# A nanobody on the helices of Avd

The starting design was a nanobody (VHH) set against a helical surface of Avd, a diversity-generating retroelement protein from Planctomycetota.

Avd sequence: MMAEELKVIADFYDFMLWMIKHTEKFPRHHRYSLGLAIENRLQSILGLLLRAKYTRDKAPILSEANMELEALRFQIRLAKDLKVLPVKSHGHAAGLMQSIGSQIGGWAKRKA

Starting nanobody: EVQLVESGGGLVQAGGSLRLSCVASGITLSDTLLAWYRQPPGNERDWVATILKGQTTHADSVKGRFTVSRDNAKNTLYLQMNSLEPEDTATYYCWDDENYIWGQGTLVTVSS

Folding the sequences together gives this model.
Amino acid sequence: MMAEELKVIADFYDFMLWMIKHTEKFPRHHRYSLGLAIENRLQSILGLLLRAKYTRDKAPILSEANMELEALRFQIRLAKDLKVLPVKSHGHAAGLMQSIGSQIGGWAKRKA
Amino acid sequence: EVQLVESGGGLVQAGGSLRLSCVASGITLSDTLLAWYRQPPGNERDWVATILKGQTTHADSVKGRFTVSRDNAKNTLYLQMNSLEPEDTATYYCWDDENYIWGQGTLVTVSS
């Protein structure tokens, strides 16, 4: 339980850092709109994962984190469709988010 | 100069194993998203695996058989390939997502 909580939080932090290195390269007309929106959602998900770590009834918090992660998937896909995120980088992001989502799902199934 | 050089390819019988290496110079691998791709003869490059620090993802076609890893002290990315199939025959390339560079490739031939 504790090791798995630390793993998903660490994995998400590493993903967030890598993604921010991409959003800071967005052209101006997307950087402070889509780029900022992605960055804010990344922070929101991290906050939810941290709150789940310190909350006995984690299921509602982890459900919200999953919904936020789904929204993030669409924002990152939009960045690719707008050609401000390279197709290869989107592919890596999709795989990393799938792994993070599976970890959140596994965490949610464990009894509090 | 920033360089990625793959090695470890060769001819192997179906069911066999190989370990590919990708040695980087002029760049530190520790915080860079790195990936393996492969190009079967006459086809496009296909994604194989991604590593971001301790977080790994693998293509469905290789999941359970291939494992990506890295050794930061040696500035080297690895791909352990087990239970090789003829369909794994390809030139294997490493990719550095931060610097947008490919290696030269190493040929893997799996005979039946």
């Amino acid at each position: 339980m504790m090791a798995e909580e630390l793993k998903v939080i660490a994995d998400f932090y590493d993903f967030m850092l890598w993604m921010i290195k991409h959003t800071e390269k967005f052209p101006r007309h997307h950087r402070y709109s889509l780029g900022l929106a992605i960055e804010n959602r990344l922070q929101s998900i991290l906050g939810l994962l941290l709150r789940a770590k310190y909350t006995r009834d984690k299921a509602p918090i982890l459900s919200e984190a999953n919904m936020e992660l789904e929204a993030l998937r669409f924002q990152i896909r939009l960045a690719k469709d707008l050609k401000v995120l390279p197709v290869k980088s989107h592919g890596h992001a999709a795989g990393l988010m799938q792994s993070i989502g599976s970890q959140i799902g596994g965490w949610a199934k464990r009894k509090a | 100069e920033v360089q990625l050089v793959e090695s470890g390819g060769g001819l192997v019988q179906a069911g066999g194993s190989l370990r590919l290496s990708c040695v980087a110079s002029g760049i530190t691998l520790s915080d860079t998203l790195l990936a393996w791709y492969r190009q079967p003869p006459g086809n496009e490059r296909d994604w194989v695996a991604t590593i971001l620090k301790g977080q790994t993802t693998h293509a469905d076609s290789v999941k359970g058989r291939f494992t990506v890893s890295r050794d930061n002290a040696k500035n080297t990315l690895y791909l352990q390939m087990n239970s090789l199939e003829p369909e794994d025959t390809a030139t294997y390339y490493c990719w550095d997502d931060e610097n947008y560079i490919w290696g030269q490739g190493t040929l893997v031939t799996v005979s039946s």

Numbering runs sequentially along each chain and follows no antibody scheme. All structures and binding changes described here were computed, not measured.

Nanobody L33, in CDR1, lay against Avd W18 and H92. Framework Y37 and CDR2 T50 both hydrogen-bonded to that histidine, while Y37 and CDR3 W95 rested on Avd K88. From CDR3, D97 hydrogen-bonded to Avd W18, H22 and S89. Along CDR2, L52 covered Avd D14, W18 and L96, K53 met Avd D14, Q55 reached Avd D11 and L96, and T57 sat on Avd G95 and L96.

Each variant was made from the template, meaning the best design so far, and compared with it.

## CDR2 and the edge of CDR1

The first variant combined T32D, K53G and Y100A, and predicted binding was improved. Position 32 had no lasting contact before or after. Glycine at 53 gave up most of the packing on Avd D14, and alanine at 100 lost a faint touch on Avd H22 and P86. Elsewhere, nanobody E98 gained a salt bridge with Avd K21, which may have outweighed these losses. All three mutations entered the template.

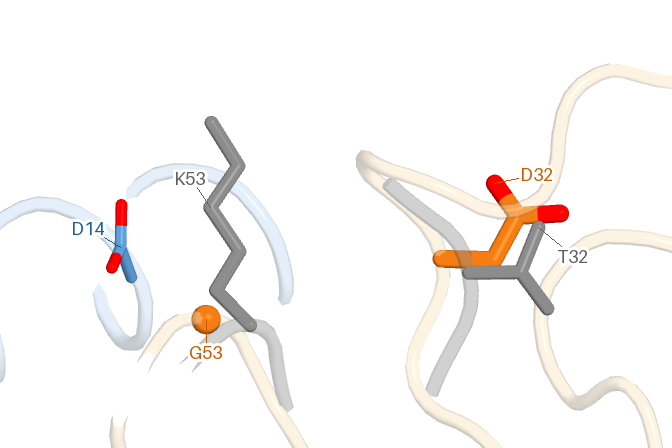
K53G and T32D are shown with Avd D14, with old side chains in gray, new ones in orange and target residues in blue. Here and below, any dashes link polar atoms that lie close in one sampled model; the text counts only contacts that most of the models share.

With D31E, L52I and T57I, predicted affinity fell. Position 31 still only grazed Avd K21, and I52 kept leucine's partners, Avd D14, W18 and L96. I57 packed against Avd G95 and L96, where the template's threonine now just brushed G95. These contacts did not explain the loss, though isoleucine branches closer to the backbone than leucine and may have fitted differently at 52. The template was kept.

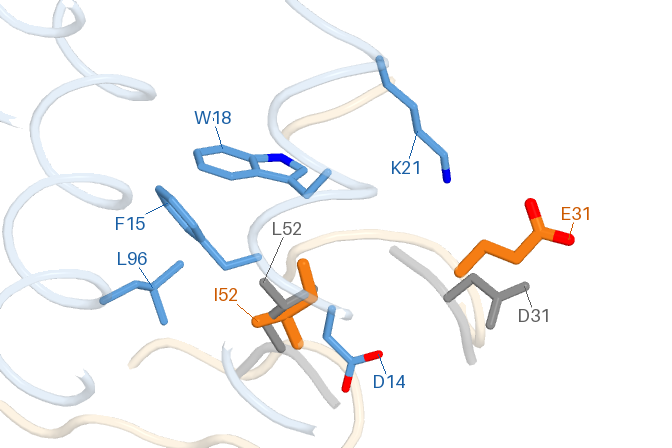
L52I and D31E are shown with Avd D14, F15, W18, K21 and L96.

## Around Avd H92 and W18

D31F, T50G and T57V together were predicted to destabilize the complex greatly. The nanobody could not be placed reliably, so its new contacts were unknown. In the template, D31 and T57 made only light contact, whereas T50 packed against Avd H92 and hydrogen-bonded to it. Glycine has no side chain for either job, making T50G a plausible cause.

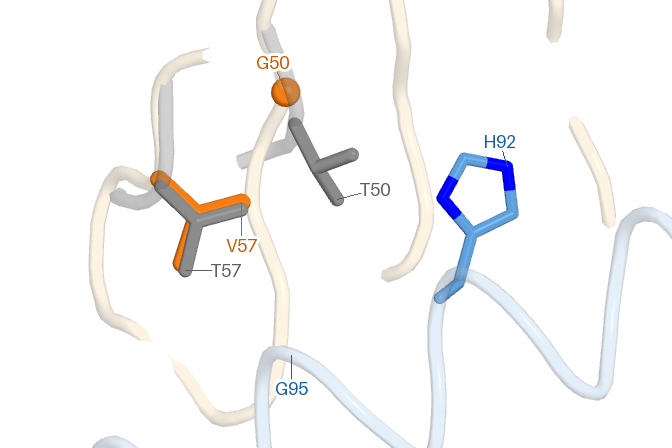
T57V and T50G are overlaid on the template's pose with Avd H92 and G95.

The pair L33H and T57K was expected to hurt badly, and gave no dependable model of the complex. L33 had offered a nonpolar surface to the rings of Avd W18 and H92, which a polar, rigid histidine might match poorly. Lysine also brought a long, charged chain to a position facing Avd G95. Either could have been responsible.

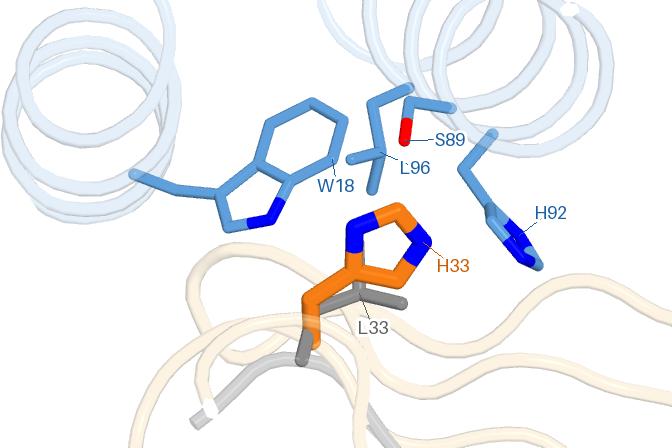
L33H is overlaid on the template's pose among Avd W18, S89, H92 and L96.

For D31P, A35E and T50S, predicted binding was sharply reduced, with no trustworthy pose. A35 had sat just within reach of Avd H92, where glutamate may have been too large. Serine kept the hydroxyl at 50 but lacked threonine's methyl group, and proline may have constrained CDR1.

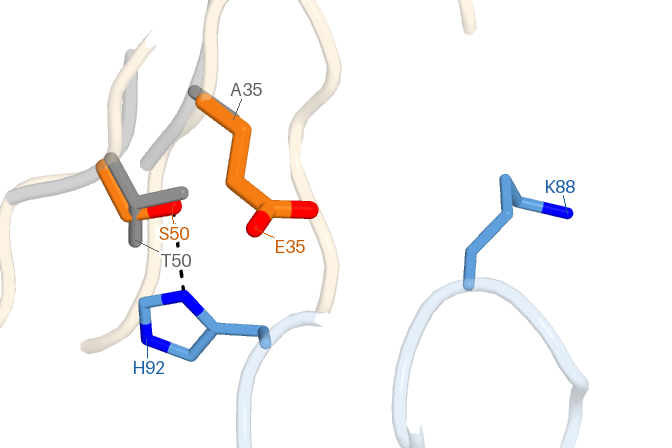
A35E and T50S are shown beside Avd K88 and H92.

T50S came next with D97L and E98M, and predicted affinity fell steeply. The new arrangement was uncertain, but leucine's side chain could not replace the hydrogen bonds from D97 to Avd W18, H22 and S89. Nor could methionine replace the salt bridge from E98 to Avd K21. Putting hydrophobic groups opposite these polar partners probably contributed, although T50S remained a suspect too.

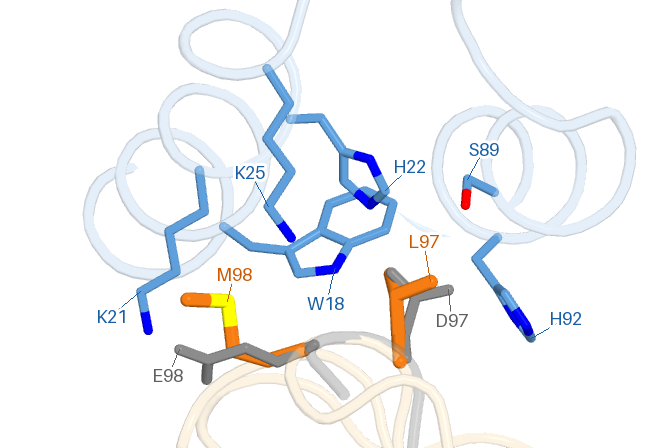
D97L and E98M are overlaid on the template's pose with Avd W18, K21, H22 and S89.

A variant carrying L33F and L52N was predicted to be strongly destabilizing, and no clear binding mode emerged. Both leucines had rested on Avd W18. Phenylalanine may have crowded that ring, while asparagine offered less nonpolar surface to it and to Avd L96. None of the mutations in this group of variants passed into the template at this stage.

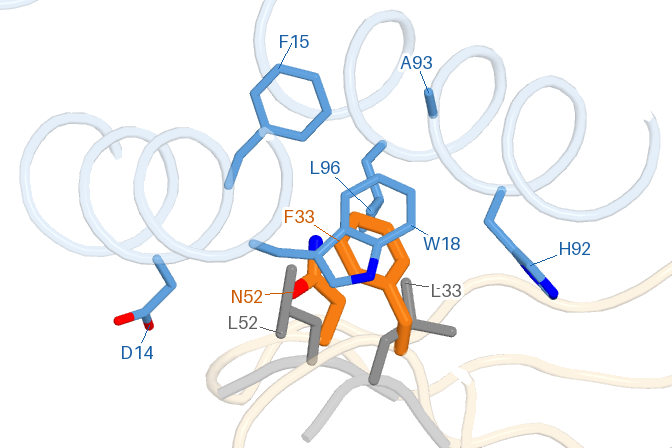
L33F and L52N are overlaid on the template's pose with Avd D14, W18, H92 and L96.

## The rim at Avd D11 and K21

Q55A with E98D was predicted to stabilize the complex. Q55 had hydrogen-bonded to the backbone of Avd D11 and packed against D11 and Avd L96, while alanine only skimmed them. D98 kept the salt bridge with Avd K21 but lost glutamate's packing there.

Thinner contacts did not explain a gain. Shorter side chains give up less freedom on binding, which may have helped, but neither mutation was tested alone. Both joined the template.

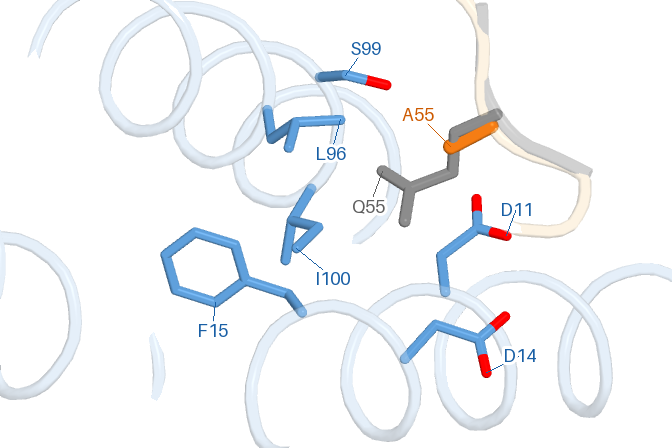
Q55A is shown with Avd D11, D14, F15, L96, S99 and I100.

## The loops over Avd D14 and W18

When L33I, G53K and T57I were introduced, predicted binding was much reduced and the pose became unreliable. Previously, L33 had lain on Avd W18 and H92, G53 near Avd D14, and T57 on Avd G95. Both K53 and I57 had allowed a defined pose in earlier designs. That cast suspicion on the altered branching at 33, without proving it responsible.

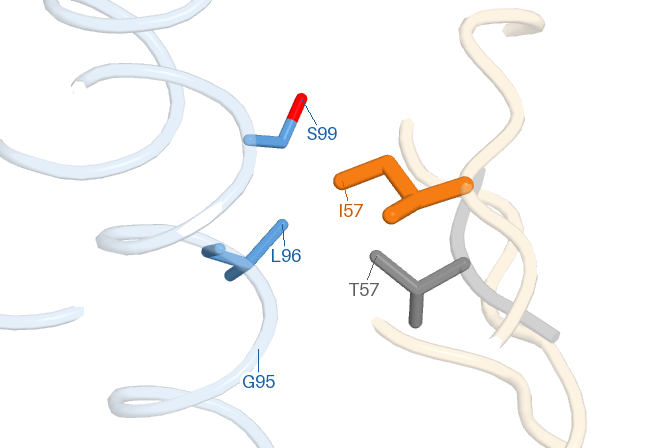
T57I is shown with Avd G95, L96 and S99.

D32G, L52E and D97Y were expected to hurt severely. With no credible pose, only the old contacts offered clues. D32 had merely brushed Avd K21, but glutamate at 52 would put a negative charge by Avd D14 and the nonpolar W18 and L96. Tyrosine at 97 seemed too bulky to reproduce aspartate's compact hydrogen bonding.

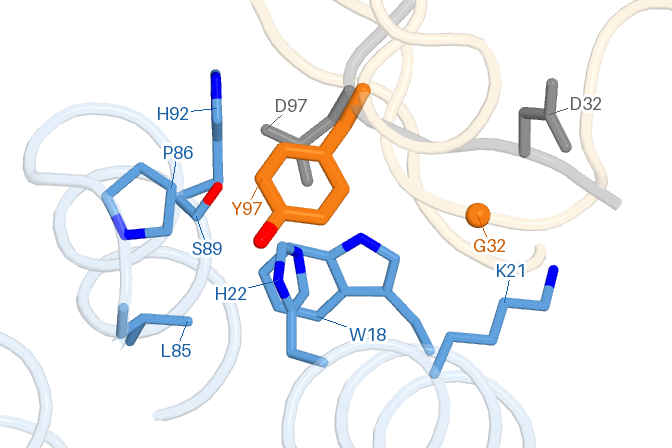
D97Y and D32G are overlaid on the template's pose with Avd W18, K21, H22 and S89.

With L33V, G53K and G54P, predicted affinity dropped far below the template's, and the interface was left undefined. Valine may have been too short to span Avd W18 and H92. The two glycines had made only glancing contact near Avd D14, but glycine permits backbone angles that other residues resist, proline especially, so the CDR2 turn may also have been distorted.

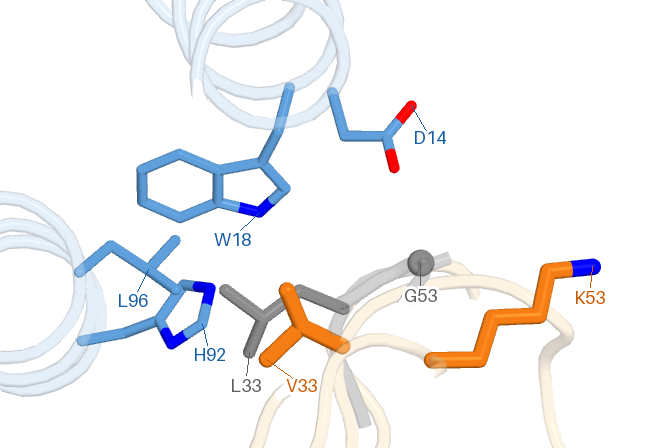
L33V and G53K are shown with Avd D14, W18, H92 and L96.

The combination of L52I, G53R and D97N was predicted to destabilize the complex markedly, leaving no firm placement. Isoleucine at 52 had preserved its contacts before, though in a variant predicted to be weaker. Asparagine resembles aspartate in size, but it is neutral and swaps an acceptor for a donor, which could have upset the bonds to Avd W18, H22 and S89. Any attraction between R53 and Avd D14 did not compensate.

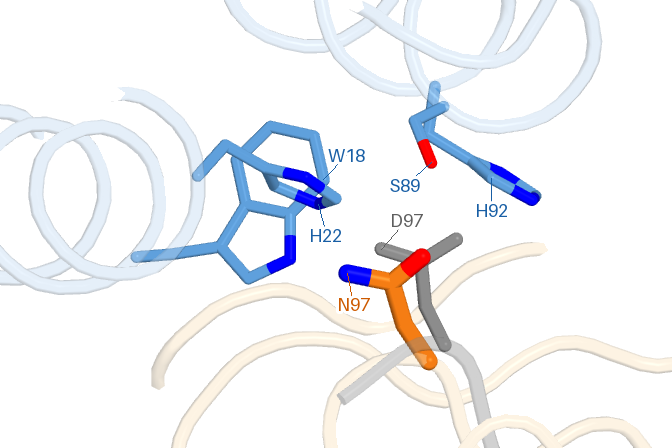
D97N is overlaid on the template's pose with Avd W18, H22, S89 and H92.

L52F, G54Y and D97Y added three aromatic rings, and predicted binding was greatly reduced. The rings could not be located with confidence. L52 and D97 had already been in contact with Avd W18, and G54 had been close to Avd K7, D11 and D14, so crowding and lost hydrogen bonds at 97 were reasonable explanations. The template was still the one made by Q55A and E98D.

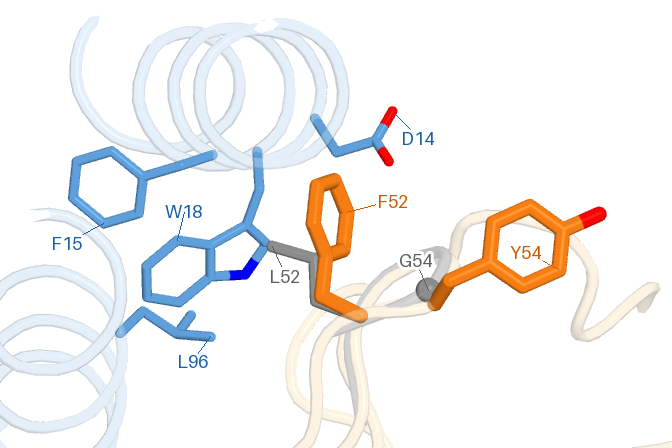
L52F and G54Y are overlaid on the template's pose with Avd D14, F15, W18 and L96.

## From Avd G95 and L96 across to H92

After S30A, D31G and T57V, predicted affinity rose. Position 30 still had no steady contact, and G31 grazed Avd K21 as aspartate had. T57 had rested on Avd G95, whereas valine, with a methyl in place of the hydroxyl, engaged Avd L96 as well.

A better nonpolar match was plausible, but the CDR1 changes could also have contributed. Valine and isoleucine at 57 had both appeared in poorer variants, so a nonpolar residue there did not guarantee a gain. All three mutations were carried forward.

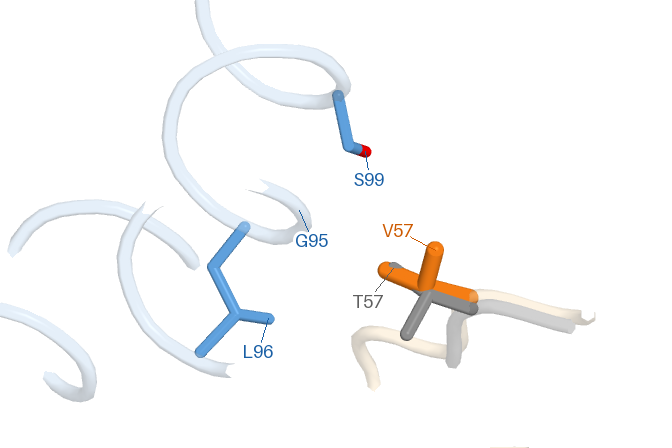
T57V is shown with Avd G95, L96 and S99.

L52H, A55N and D97V were expected to hurt considerably, and yielded no convincing complex. Histidine made position 52 more polar opposite Avd W18 and L96. Asparagine replaced an alanine that by now packed against Avd D11, and valine removed the hydrogen-bonding group at 97. Their effects could not be separated, and the template stood.

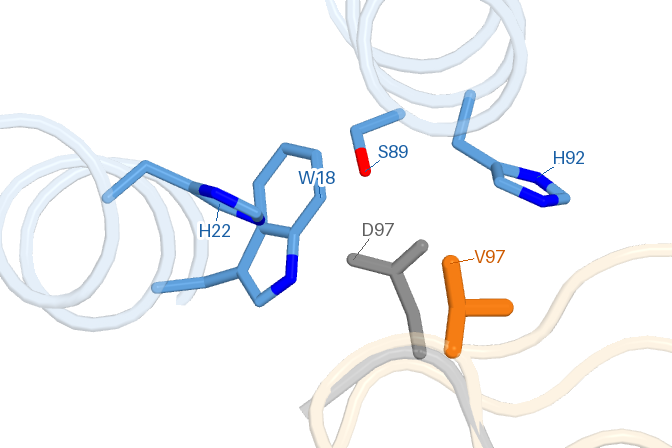
D97V is overlaid on the template's pose with Avd W18, H22, S89 and H92.

With L33Q, A35L and A55H, predicted affinity fell a long way, and the nanobody's position was unresolved. Glutamine put an amide where leucine had met Avd W18 and H92. The alanines at 35 and 55, near Avd H92 and D11 respectively, gave way to larger residues that may not have fitted. These mutations were discarded.

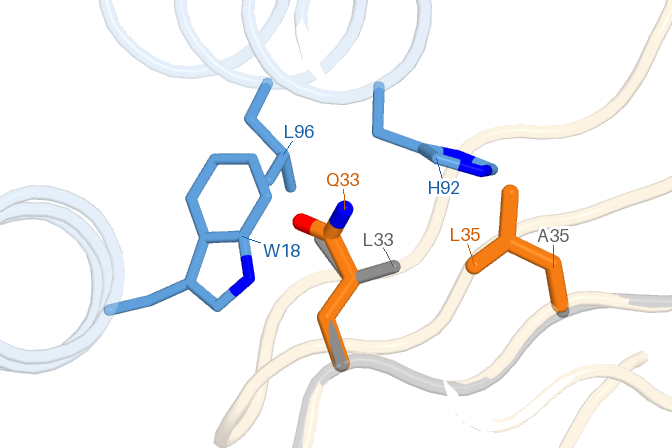
L33Q and A35L are overlaid on the template's pose with Avd W18, H92 and L96.

## The whole interface

The best design carried S30A, D31G, T32D, K53G, Q55A, T57V, E98D and Y100A. Its predicted binding was greatly improved over the start, and its interface was modelled with confidence.

Final nanobody: EVQLVESGGGLVQAGGSLRLSCVASGITLAGDLLAWYRQPPGNERDWVATILGGATVHADSVKGRFTVSRDNAKNTLYLQMNSLEPEDTATYYCWDDDNAIWGQGTLVTVSS

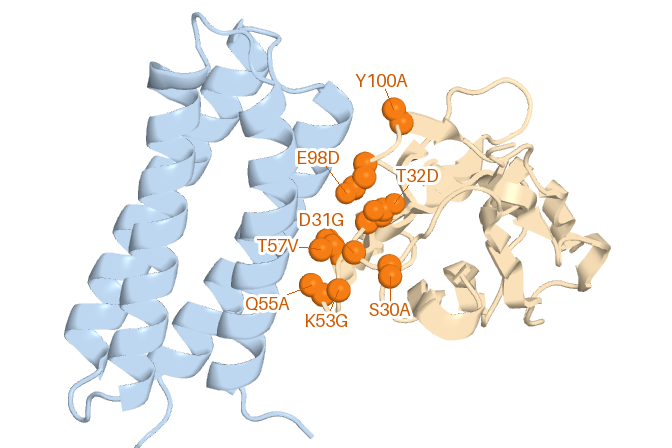
The final complex is shown with Avd in pale blue, the nanobody in pale orange and side chains that differ from the start as orange spheres.

The predictions favored preserving the nanobody's core around Avd W18 and H92: leucines at 33 and 52 for packing, T50 and Y37 for hydrogen bonds to H92, and aspartate at 97 for bonds to Avd W18, H22 and S89. The nanobody's aromatic Y37, W95 and W102 lay against Avd K88, although none was ever varied.

At the rim, they favored an acidic residue at 98 opposite Avd K21, valine at 57 over Avd G95 and L96, and small residues at 53 to 55 beside Avd D11 and D14. Because mutations always came in groups, these preferences for single positions remained inferences.

The predictions argued against adding bulk at 35 or in the CDR2 turn, and above all against disturbing the core. Every variant that altered nanobody position 33, 50, 52 or 97 was predicted to bind less well, even when the replacement was chemically similar.